Antibody Fv variants against a DUF982 domain-containing protein

The binder covers a surface made of helices and neighbouring strands on a DUF982 domain-containing protein from Alphaproteobacteria. The helices offer leucines and a tryptophan flanked by polar side chains, while the strands mix serines with hydrophobic residues and an arginine. All structures and binding effects here are computed, not measured.

Target sequence: MRKLPKPTEQELREGPQAVSFLIANGNARQSCILQTSFPTKVQAQRYLLTNWPAVEKMARDALATGAVEDGQIKLVMP

Starting Fv: VH: QITLKESGPTLVKPTQTLTLTCTFSGFSLSTVLVAISWIRQPPGKALEWLASIDWRDTKYYNPSLKSRLTVTKDTSKNQVVLTMTNMDPVDTATYYCARLFLDAMDYWGQGTLVTVSS VL: DIQMTQSPSSLSTSVGDRVTITCRASQDIITFLAWYQQKPGKAPKLLIYDANWLQSGVASRFSGSGSGTDFTFTISSLQPEDVATYFCQQKKSNPLTFGQGTKLEIK

Computed backbone of the complex, before any changes:
Amino acid sequence: MRKLPKPTEQELREGPQAVSFLIANGNARQSCILQTSFPTKVQAQRYLLTNWPAVEKMARDALATGAVEDGQIKLVMP
Amino acid sequence: QITLKESGPTLVKPTQTLTLTCTFSGFSLSTVLVAISWIRQPPGKALEWLASIDWRDTKYYNPSLKSRLTVTKDTSKNQVVLTMTNMDPVDTATYYCARLFLDAMDYWGQGTLVTVSS
Amino acid sequence: DIQMTQSPSSLSTSVGDRVTITCRASQDIITFLAWYQQKPGKAPKLLIYDANWLQSGVASRFSGSGSGTDFTFTISSLQPEDVATYFCQQKKSNPLTFGQGTKLEIK
Repeated sequence: MRKLPKPTEQELREGPQAVSFLIANGNARQSCILQTSFPTKVQAQRYLLTNWPAVEKMARDALATGAVEDGQIKLVMP
Repeated sequence: QITLKESGPTLVKPTQTLTLTCTFSGFSLSTVLVAISWIRQPPGKALEWLASIDWRDTKYYNPSLKSRLTVTKDTSKNQVVLTMTNMDPVDTATYYCARLFLDAMDYWGQGTLVTVSS
Repeated sequence: DIQMTQSPSSLSTSVGDRVTITCRASQDIITFLAWYQQKPGKAPKLLIYDANWLQSGVASRFSGSGSGTDFTFTISSLQPEDVATYFCQQKKSNPLTFGQGTKLEIK
């Protein structure tokens, strides 16, 4: 049985973790952030990796509709 | 247990082509969002990003050097190869490979010094 | 291309002192900035990602702050093993670019 990672003090202060990432947009890169419900960065990153096709599609769909706020595409974990 | 190691010649003559190999372990380049990057550092100077190759086989090059650079991978051997043509004494530097994960270079090889002398 | 400018270029201070290094980007990079430590003869080591997040296994005396174009790296209490050169690096756009470095020494 694998141990769950324990949050650092920084992770506890910040609450549920988000993961920042970039997607290509022609010659530019579009900033994205995925809000998760996980208490640690490791878990949030693992979710991103495991679910990348779906997350990329959400980001691409948001980009196509111009759903960009403060220079970022802001996504919430389903 | 993630490690990377650069290998190749340490001395190259001007105009020759440099070929460096990055051999890594503890991860696969088929892992989503993973890339291998090449970075160099001339003695006493700043780091300069050269090229990256990612899990989708997408290649990225520093525009200032793009005509001289080629990066390829062999996922089955856990290797990435950098080729740099027309070497010049100003290209003398330590060459590093590093793992690029979510656009931060979280693991680096020890580096290999390449000297270009006439 | 995004230019990264660090200040100061070198710094000499005492064990236990608070150290502050700044990095300025020529364009808005939001929080897409990392800090690295490089000891003499060694490869860089990632300390801080996304401007203010501590990499796993890195001592808590290291911290980062800032967004946009102005970023700060802090060592809360300098230790002897912190002698190194420190680099910022932007990851917002290619080419990936590094600051010129800040050489930190102990008096």

Binder residues carry H: for the heavy chain or L: for the light chain, and target residues have no prefix. Numbering runs sequentially along each chain. Each mutant is made from the running best, initially the starting Fv.

1. In the H:Asp103→Asn variant, the predicted bond with the target is stronger than in the starting Fv. The aspartate in CDR-H3 has no steady partner, whereas the asparagine hydrogen-bonds to the backbone of Ser20 in a strand. An amide can donate a hydrogen bond where a carboxylate cannot, which may explain the gain. The swap is kept.

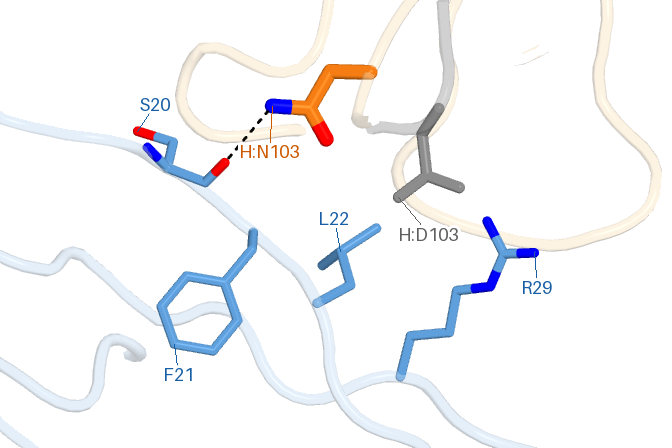
H:Asp103→Asn near Ser20, Phe21, Leu22 and Arg29, with the old side chain gray, the new one orange and target residues blue. These views use one predicted model apiece and draw its polar contacts as dashes; the description keeps to bonds found in a majority of the models.

2. The L:Phe32→Ser variant's predicted affinity sinks far below the running best. The phenylalanine in CDR-L1 lies against Ser20, Phe21, Leu22 and Ser31, and with serine the binder cannot be placed reliably. Serine is probably too small to cover this strand surface. Phenylalanine stays.

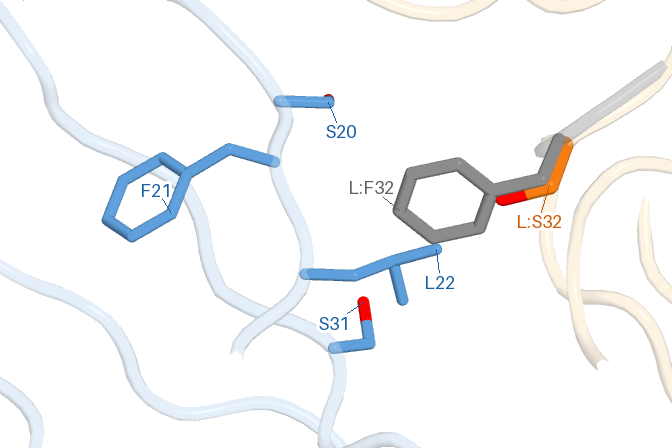
L:Phe32→Ser, overlaid on the earlier design's pose, beside Ser20, Phe21, Leu22 and Ser31.

3. Following H:Asn103→Glu and L:Phe32→Asn, the target is expected to be bound far worse than by the running best. No dependable binding position emerges. The swaps remove both the amide that bonds to Ser20 and the ring covering the strands, so either could be responsible. Neither is kept.

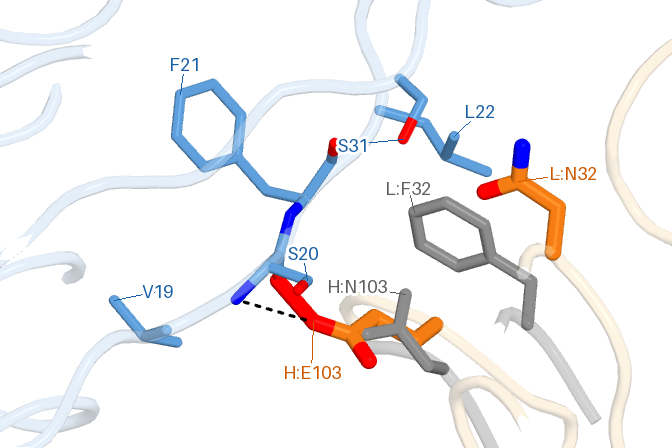
L:Phe32→Asn and H:Asn103→Glu with Ser20, Phe21, Leu22 and Ser31.

4. As for H:Leu33→Ile, L:Thr31→Ile, L:Tyr49→His and L:Leu54→Ile, the binder ends up with far worse predicted binding. H:Ile33 in CDR-H1 still meets Leu48, Leu49 and Trp52, while L:Ile31 gains contact with Ser20. Framework residue L:49 grazes Gln45 but no longer Lys41, and L:54 loses its backbone hydrogen bond to Gln10. These modest shifts do not readily explain so large a drop. The mutant is discarded.

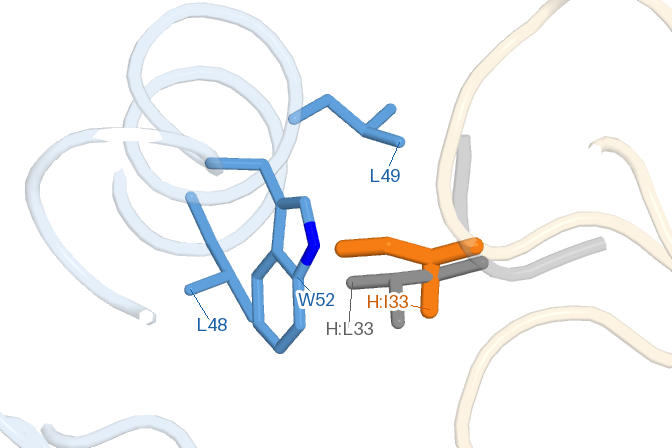
H:Leu33→Ile beside Leu48, Leu49 and Trp52.

5. Summary for H:Val32→Pro, L:Phe32→Tyr, L:Trp53→Val and L:Lys92→Leu: a predicted improvement. The tyrosine keeps a ring against Ser20, Leu22 and Ser31 and adds hydrogen bonds to Ser31 and the Phe21 backbone, while L:Tyr49 gains one to Gln45. H:Pro32 touches Leu49 and Trp52, like the valine. In CDR-L2, L:Val53 retains only Lys41 from the tryptophan's broad footprint, and in CDR-L3, L:Leu92 gives up a hydrogen bond to the Arg29 backbone. The new hydroxyl plausibly helps, but no swap is isolated. All four are carried forward.

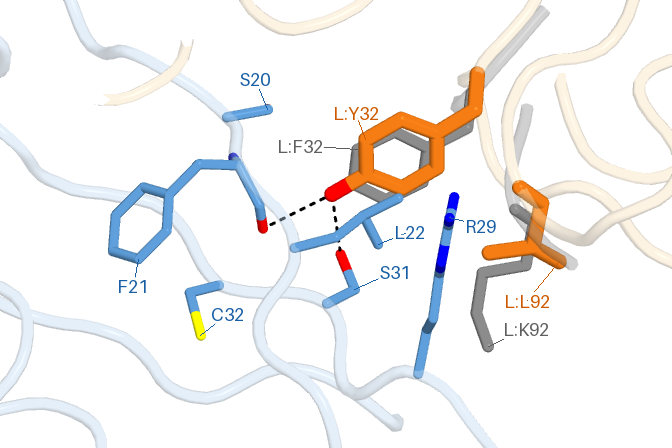
L:Phe32→Tyr and L:Lys92→Leu with Ser20, Phe21, Leu22, Arg29 and Ser31.

6. Should the binder carry H:Leu102→Ile and L:Tyr49→Ile, its affinity for the target is predicted to fall sharply. Both original residues engage Gln45 on a helix, the leucine by packing and the tyrosine by a hydrogen bond. The mutant has no trustworthy modelled complex, so a lost hold on Gln45 is only a likely cause. Both swaps are dropped.

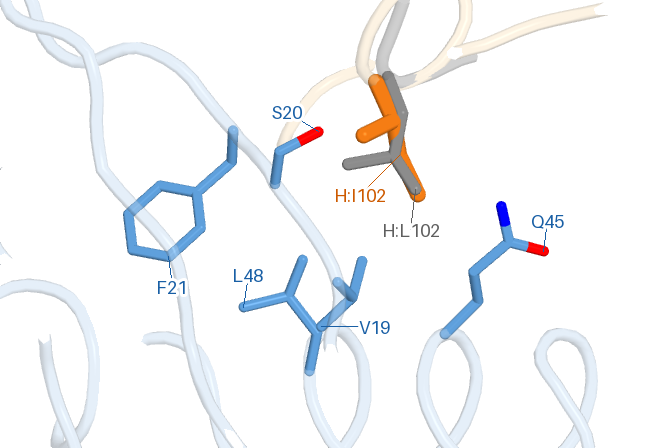
H:Leu102→Ile among Val19, Ser20, Phe21, Gln45 and Leu48.

7. In the variant with H:Leu33→Ala, L:Tyr32→Thr, L:Asn52→Thr and L:Lys91→Asp, the computed bond with the target is much weaker than in the running best. H:Ala33 loses Leu48, L:Thr32 only brushes Leu22 and Ser31, and L:Thr52 lets go of Gln10. The hydrogen bond from H:Asn103 to Ser20 also disappears. L:Asp91 removes a positive charge near Arg29, but any benefit seems outweighed. Nothing is kept.

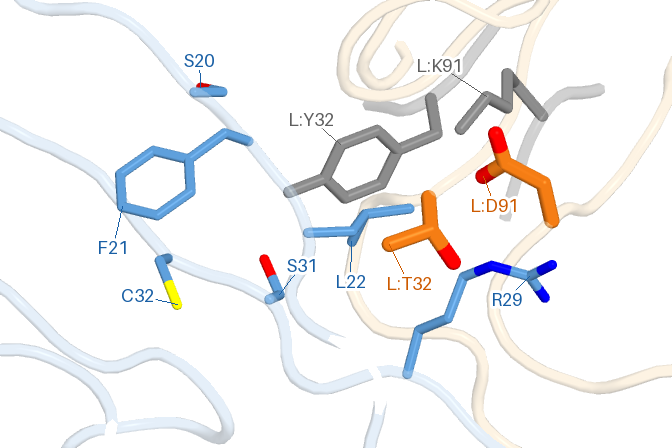
L:Tyr32→Thr and L:Lys91→Asp with Ser20, Leu22, Arg29 and Ser31.

8. With H:Thr31→Ile, H:Tyr60→Arg, H:Asn103→Ser and L:Val53→Tyr, the variant's predicted affinity sinks far below the running best. The original residues respectively touch Leu49, graze Arg29, bond to the Ser20 backbone and rest against Lys41. Serine may be too short to replace the asparagine, and the arginine may repel Arg29, but the mutant's placement is too uncertain to tell. It is set aside.

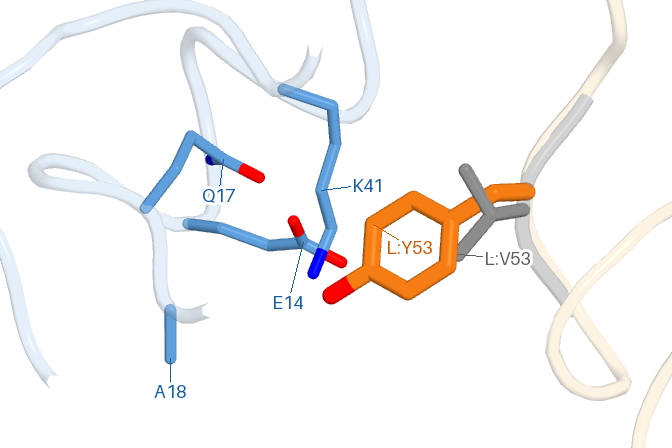
L:Val53→Tyr, overlaid on the earlier design's pose, near Glu14, Gln17, Ala18 and Lys41.

9. Following H:Pro32→Ser, H:Leu102→Thr, L:Tyr32→Ser and L:Ser93→Arg, the target is expected to be bound far worse than by the running best. Small polar residues replace those covering Leu49, Trp52, Gln45 and the strands, while L:Ser93 has no steady contact to lose. No reliable complex results. Serine at L:32 is damaging by itself in mutant 2 and may suffice here. The running best stands.

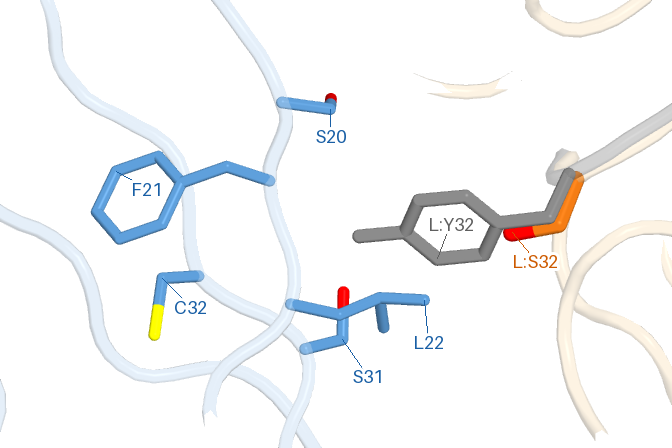
L:Tyr32→Ser, overlaid on the earlier design's pose, beside Ser20, Phe21, Leu22 and Ser31.

10. As for H:Pro32→Ile, L:Tyr32→Trp, L:Asn52→Ser and L:Ser93→Glu, the binder ends up binding far worse in the prediction. Its position is unresolved, leaving the fate of the contacts with Leu49, Trp52, Gln10 and the strands unknown. Tryptophan is aromatic but bulkier than tyrosine and lacks the hydroxyl, so it may fit the strands poorly, though the other swaps could contribute. None is kept.

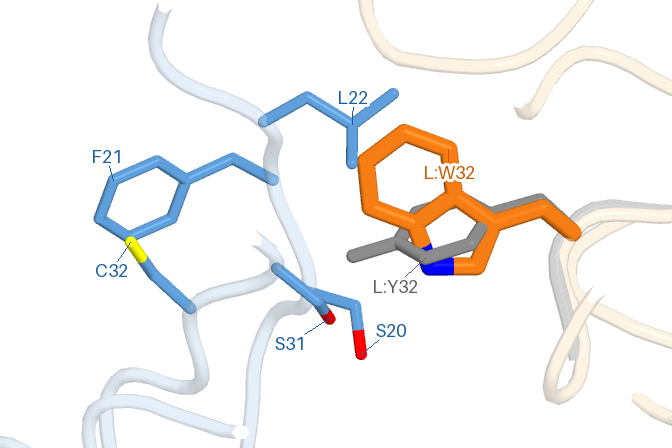
L:Tyr32→Trp, overlaid on the earlier design's pose, with Ser20, Phe21, Leu22 and Ser31.

11. Summary for H:Phe101→Tyr and L:Tyr32→Arg: a large predicted setback. H:Phe101 in CDR-H3 only skims Gln45 and Leu49, whereas L:Tyr32 both covers the strands and bonds to them. A flexible, charged arginine is probably a poor substitute for that ring, although the mutant has no convincing placement and the effects cannot be separated. Both swaps are dropped.

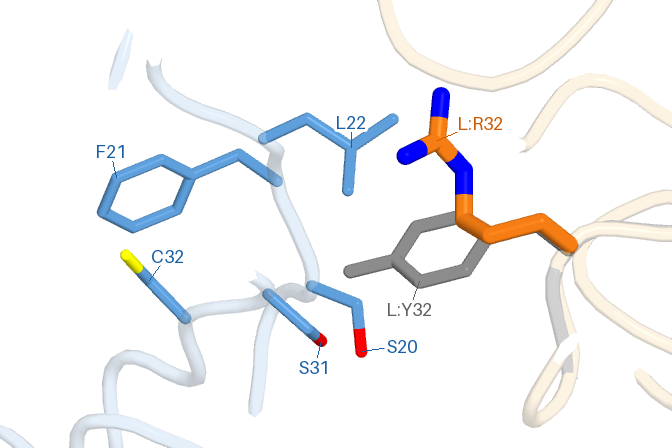
L:Tyr32→Arg, overlaid on the earlier design's pose, near Ser20, Phe21, Leu22 and Ser31.

12. Should the binder carry L:Asn52→Ser, its affinity for the target is expected to hold about steady. The backbone hydrogen bond between this CDR-L2 residue and Gln10 fades to a light touch, suggesting that it contributes little. This swap alone is therefore unlikely to explain mutant 10. Asparagine stays.

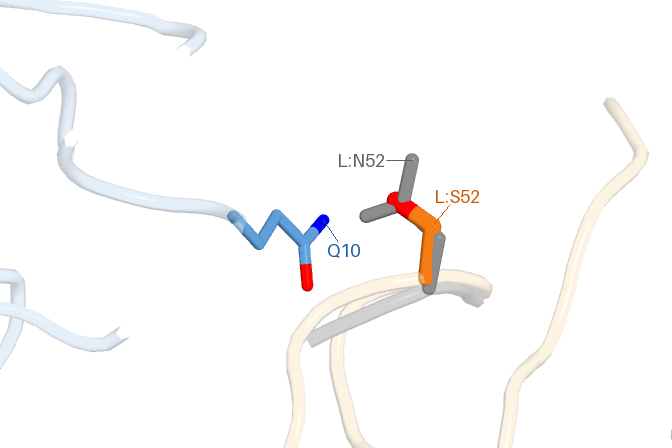
L:Asn52→Ser beside Gln10.

13. In the variant with H:Thr31→Trp and L:Lys91→Trp, the modelled bond with the target is weaker than in the running best. H:Trp31 has less contact with Leu49 than the threonine. L:Trp91 trades a backbone hydrogen bond to Arg29 for packing against Leu22 and Ser31, while H:Asn103 and L:Tyr32 lose their hydrogen bonds to the target backbone. The large ring may crowd these neighbours. The mutant is discarded.

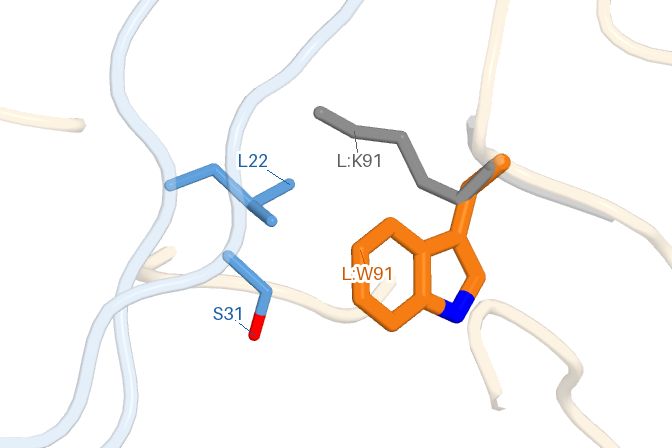
L:Lys91→Trp near Leu22 and Ser31, with the old binder overlaid on the new pose.

14. The H:Leu102→Val variant's predicted affinity sinks below the running best. The leucine in CDR-H3 rests against Gln45, whereas valine merely grazes Ser20, and L:Tyr49 also loses its hydrogen bond to Gln45. The site seems to suit leucine's reach and shape. Like the isoleucine and threonine in mutants 6 and 9, valine branches close to the backbone. Leucine stays.

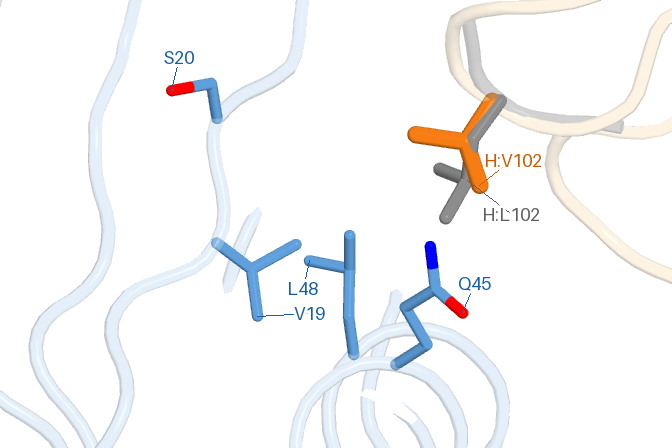
H:Leu102→Val among Val19, Ser20, Gln45 and Leu48.

15. Following H:Pro32→Val and L:Lys91→Leu, the target is expected to be bound better than by the running best. H:32 returns to its starting valine, keeping Trp52 but losing Leu49. L:Leu91 in CDR-L3 only brushes Leu22 and Arg29, giving up a backbone hydrogen bond but removing a positive charge beside that arginine. L:Ile30 also gains contact with Gln72. Reduced repulsion is a plausible cause, though neither swap is tested alone. Both are kept.

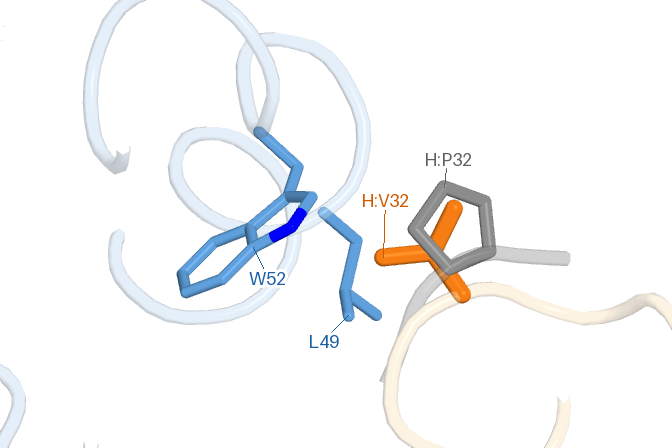
H:Pro32→Val beside Leu49 and Trp52.

16. As for H:Tyr60→Phe, L:Ile30→Val, L:Tyr32→Gly and L:Leu91→Asp, the binder ends up with far worse predicted binding. Glycine loses all of the tyrosine's strand contacts, and the links from H:Leu33 to Leu48 and L:Tyr49 to Gln45 also go. H:60 has no steady partner either way. L:Val30 reaches Ser31 and Gly71 as well as Gln72, and CDR-L3 gains backbone hydrogen bonds to Arg29 and Asn27, but these additions apparently cannot compensate. Nothing is kept.

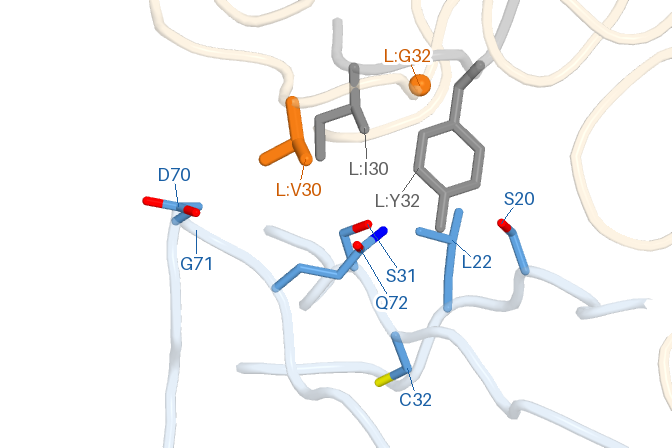
L:Ile30→Val and L:Tyr32→Gly with Ser20, Leu22, Ser31, Gly71 and Gln72.

The best design overall is mutant 15, which is confidently modelled and predicted to bind far better than the starting Fv. It carries H:Asp103→Asn, L:Phe32→Tyr, L:Trp53→Val, L:Lys91→Leu and L:Lys92→Leu.

Final Fv: VH: QITLKESGPTLVKPTQTLTLTCTFSGFSLSTVLVAISWIRQPPGKALEWLASIDWRDTKYYNPSLKSRLTVTKDTSKNQVVLTMTNMDPVDTATYYCARLFLNAMDYWGQGTLVTVSS VL: DIQMTQSPSSLSTSVGDRVTITCRASQDIITYLAWYQQKPGKAPKLLIYDANVLQSGVASRFSGSGSGTDFTFTISSLQPEDVATYFCQQLLSNPLTFGQGTKLEIK

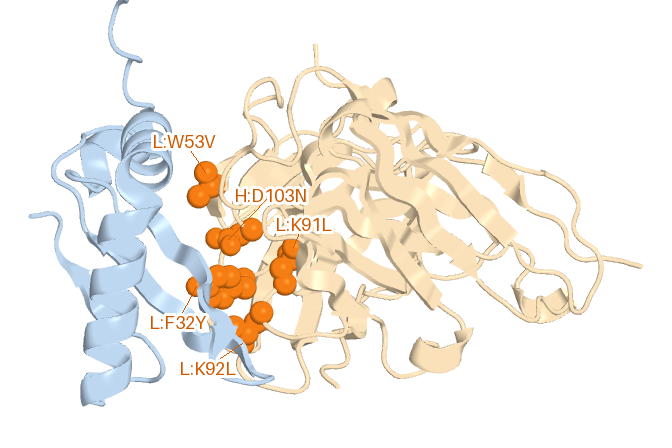
The whole final complex, with the target pale blue, the binder pale orange and side chains that differ from the start as orange spheres.

On the strands, the predictions favor a six-membered aromatic ring at L:32, with the best design's tyrosine also bonding to Phe21 and Ser31, and an asparagine at H:103 for the Ser20 backbone. On the helical side, they favor leucine at H:102 against Gln45, alongside the hydrogen bond from L:Tyr49. The best design also keeps hydrophobic H:Val32, H:Leu33 and H:Phe101 over the patch of Leu48, Leu49 and Trp52, and a salt bridge from H:Arg56 to Glu56 that no swap tests. Valine at L:53 and uncharged leucines at L:91 and L:92, near Arg29, are supported only in combination with other swaps.

The predictions argue most directly against serine at L:32 and valine at H:102. With less certainty, they also disfavor other small, charged or oversized residues at L:32, a bulky ring at L:91, and new peripheral contacts gained at the cost of the hold on the strands and Gln45.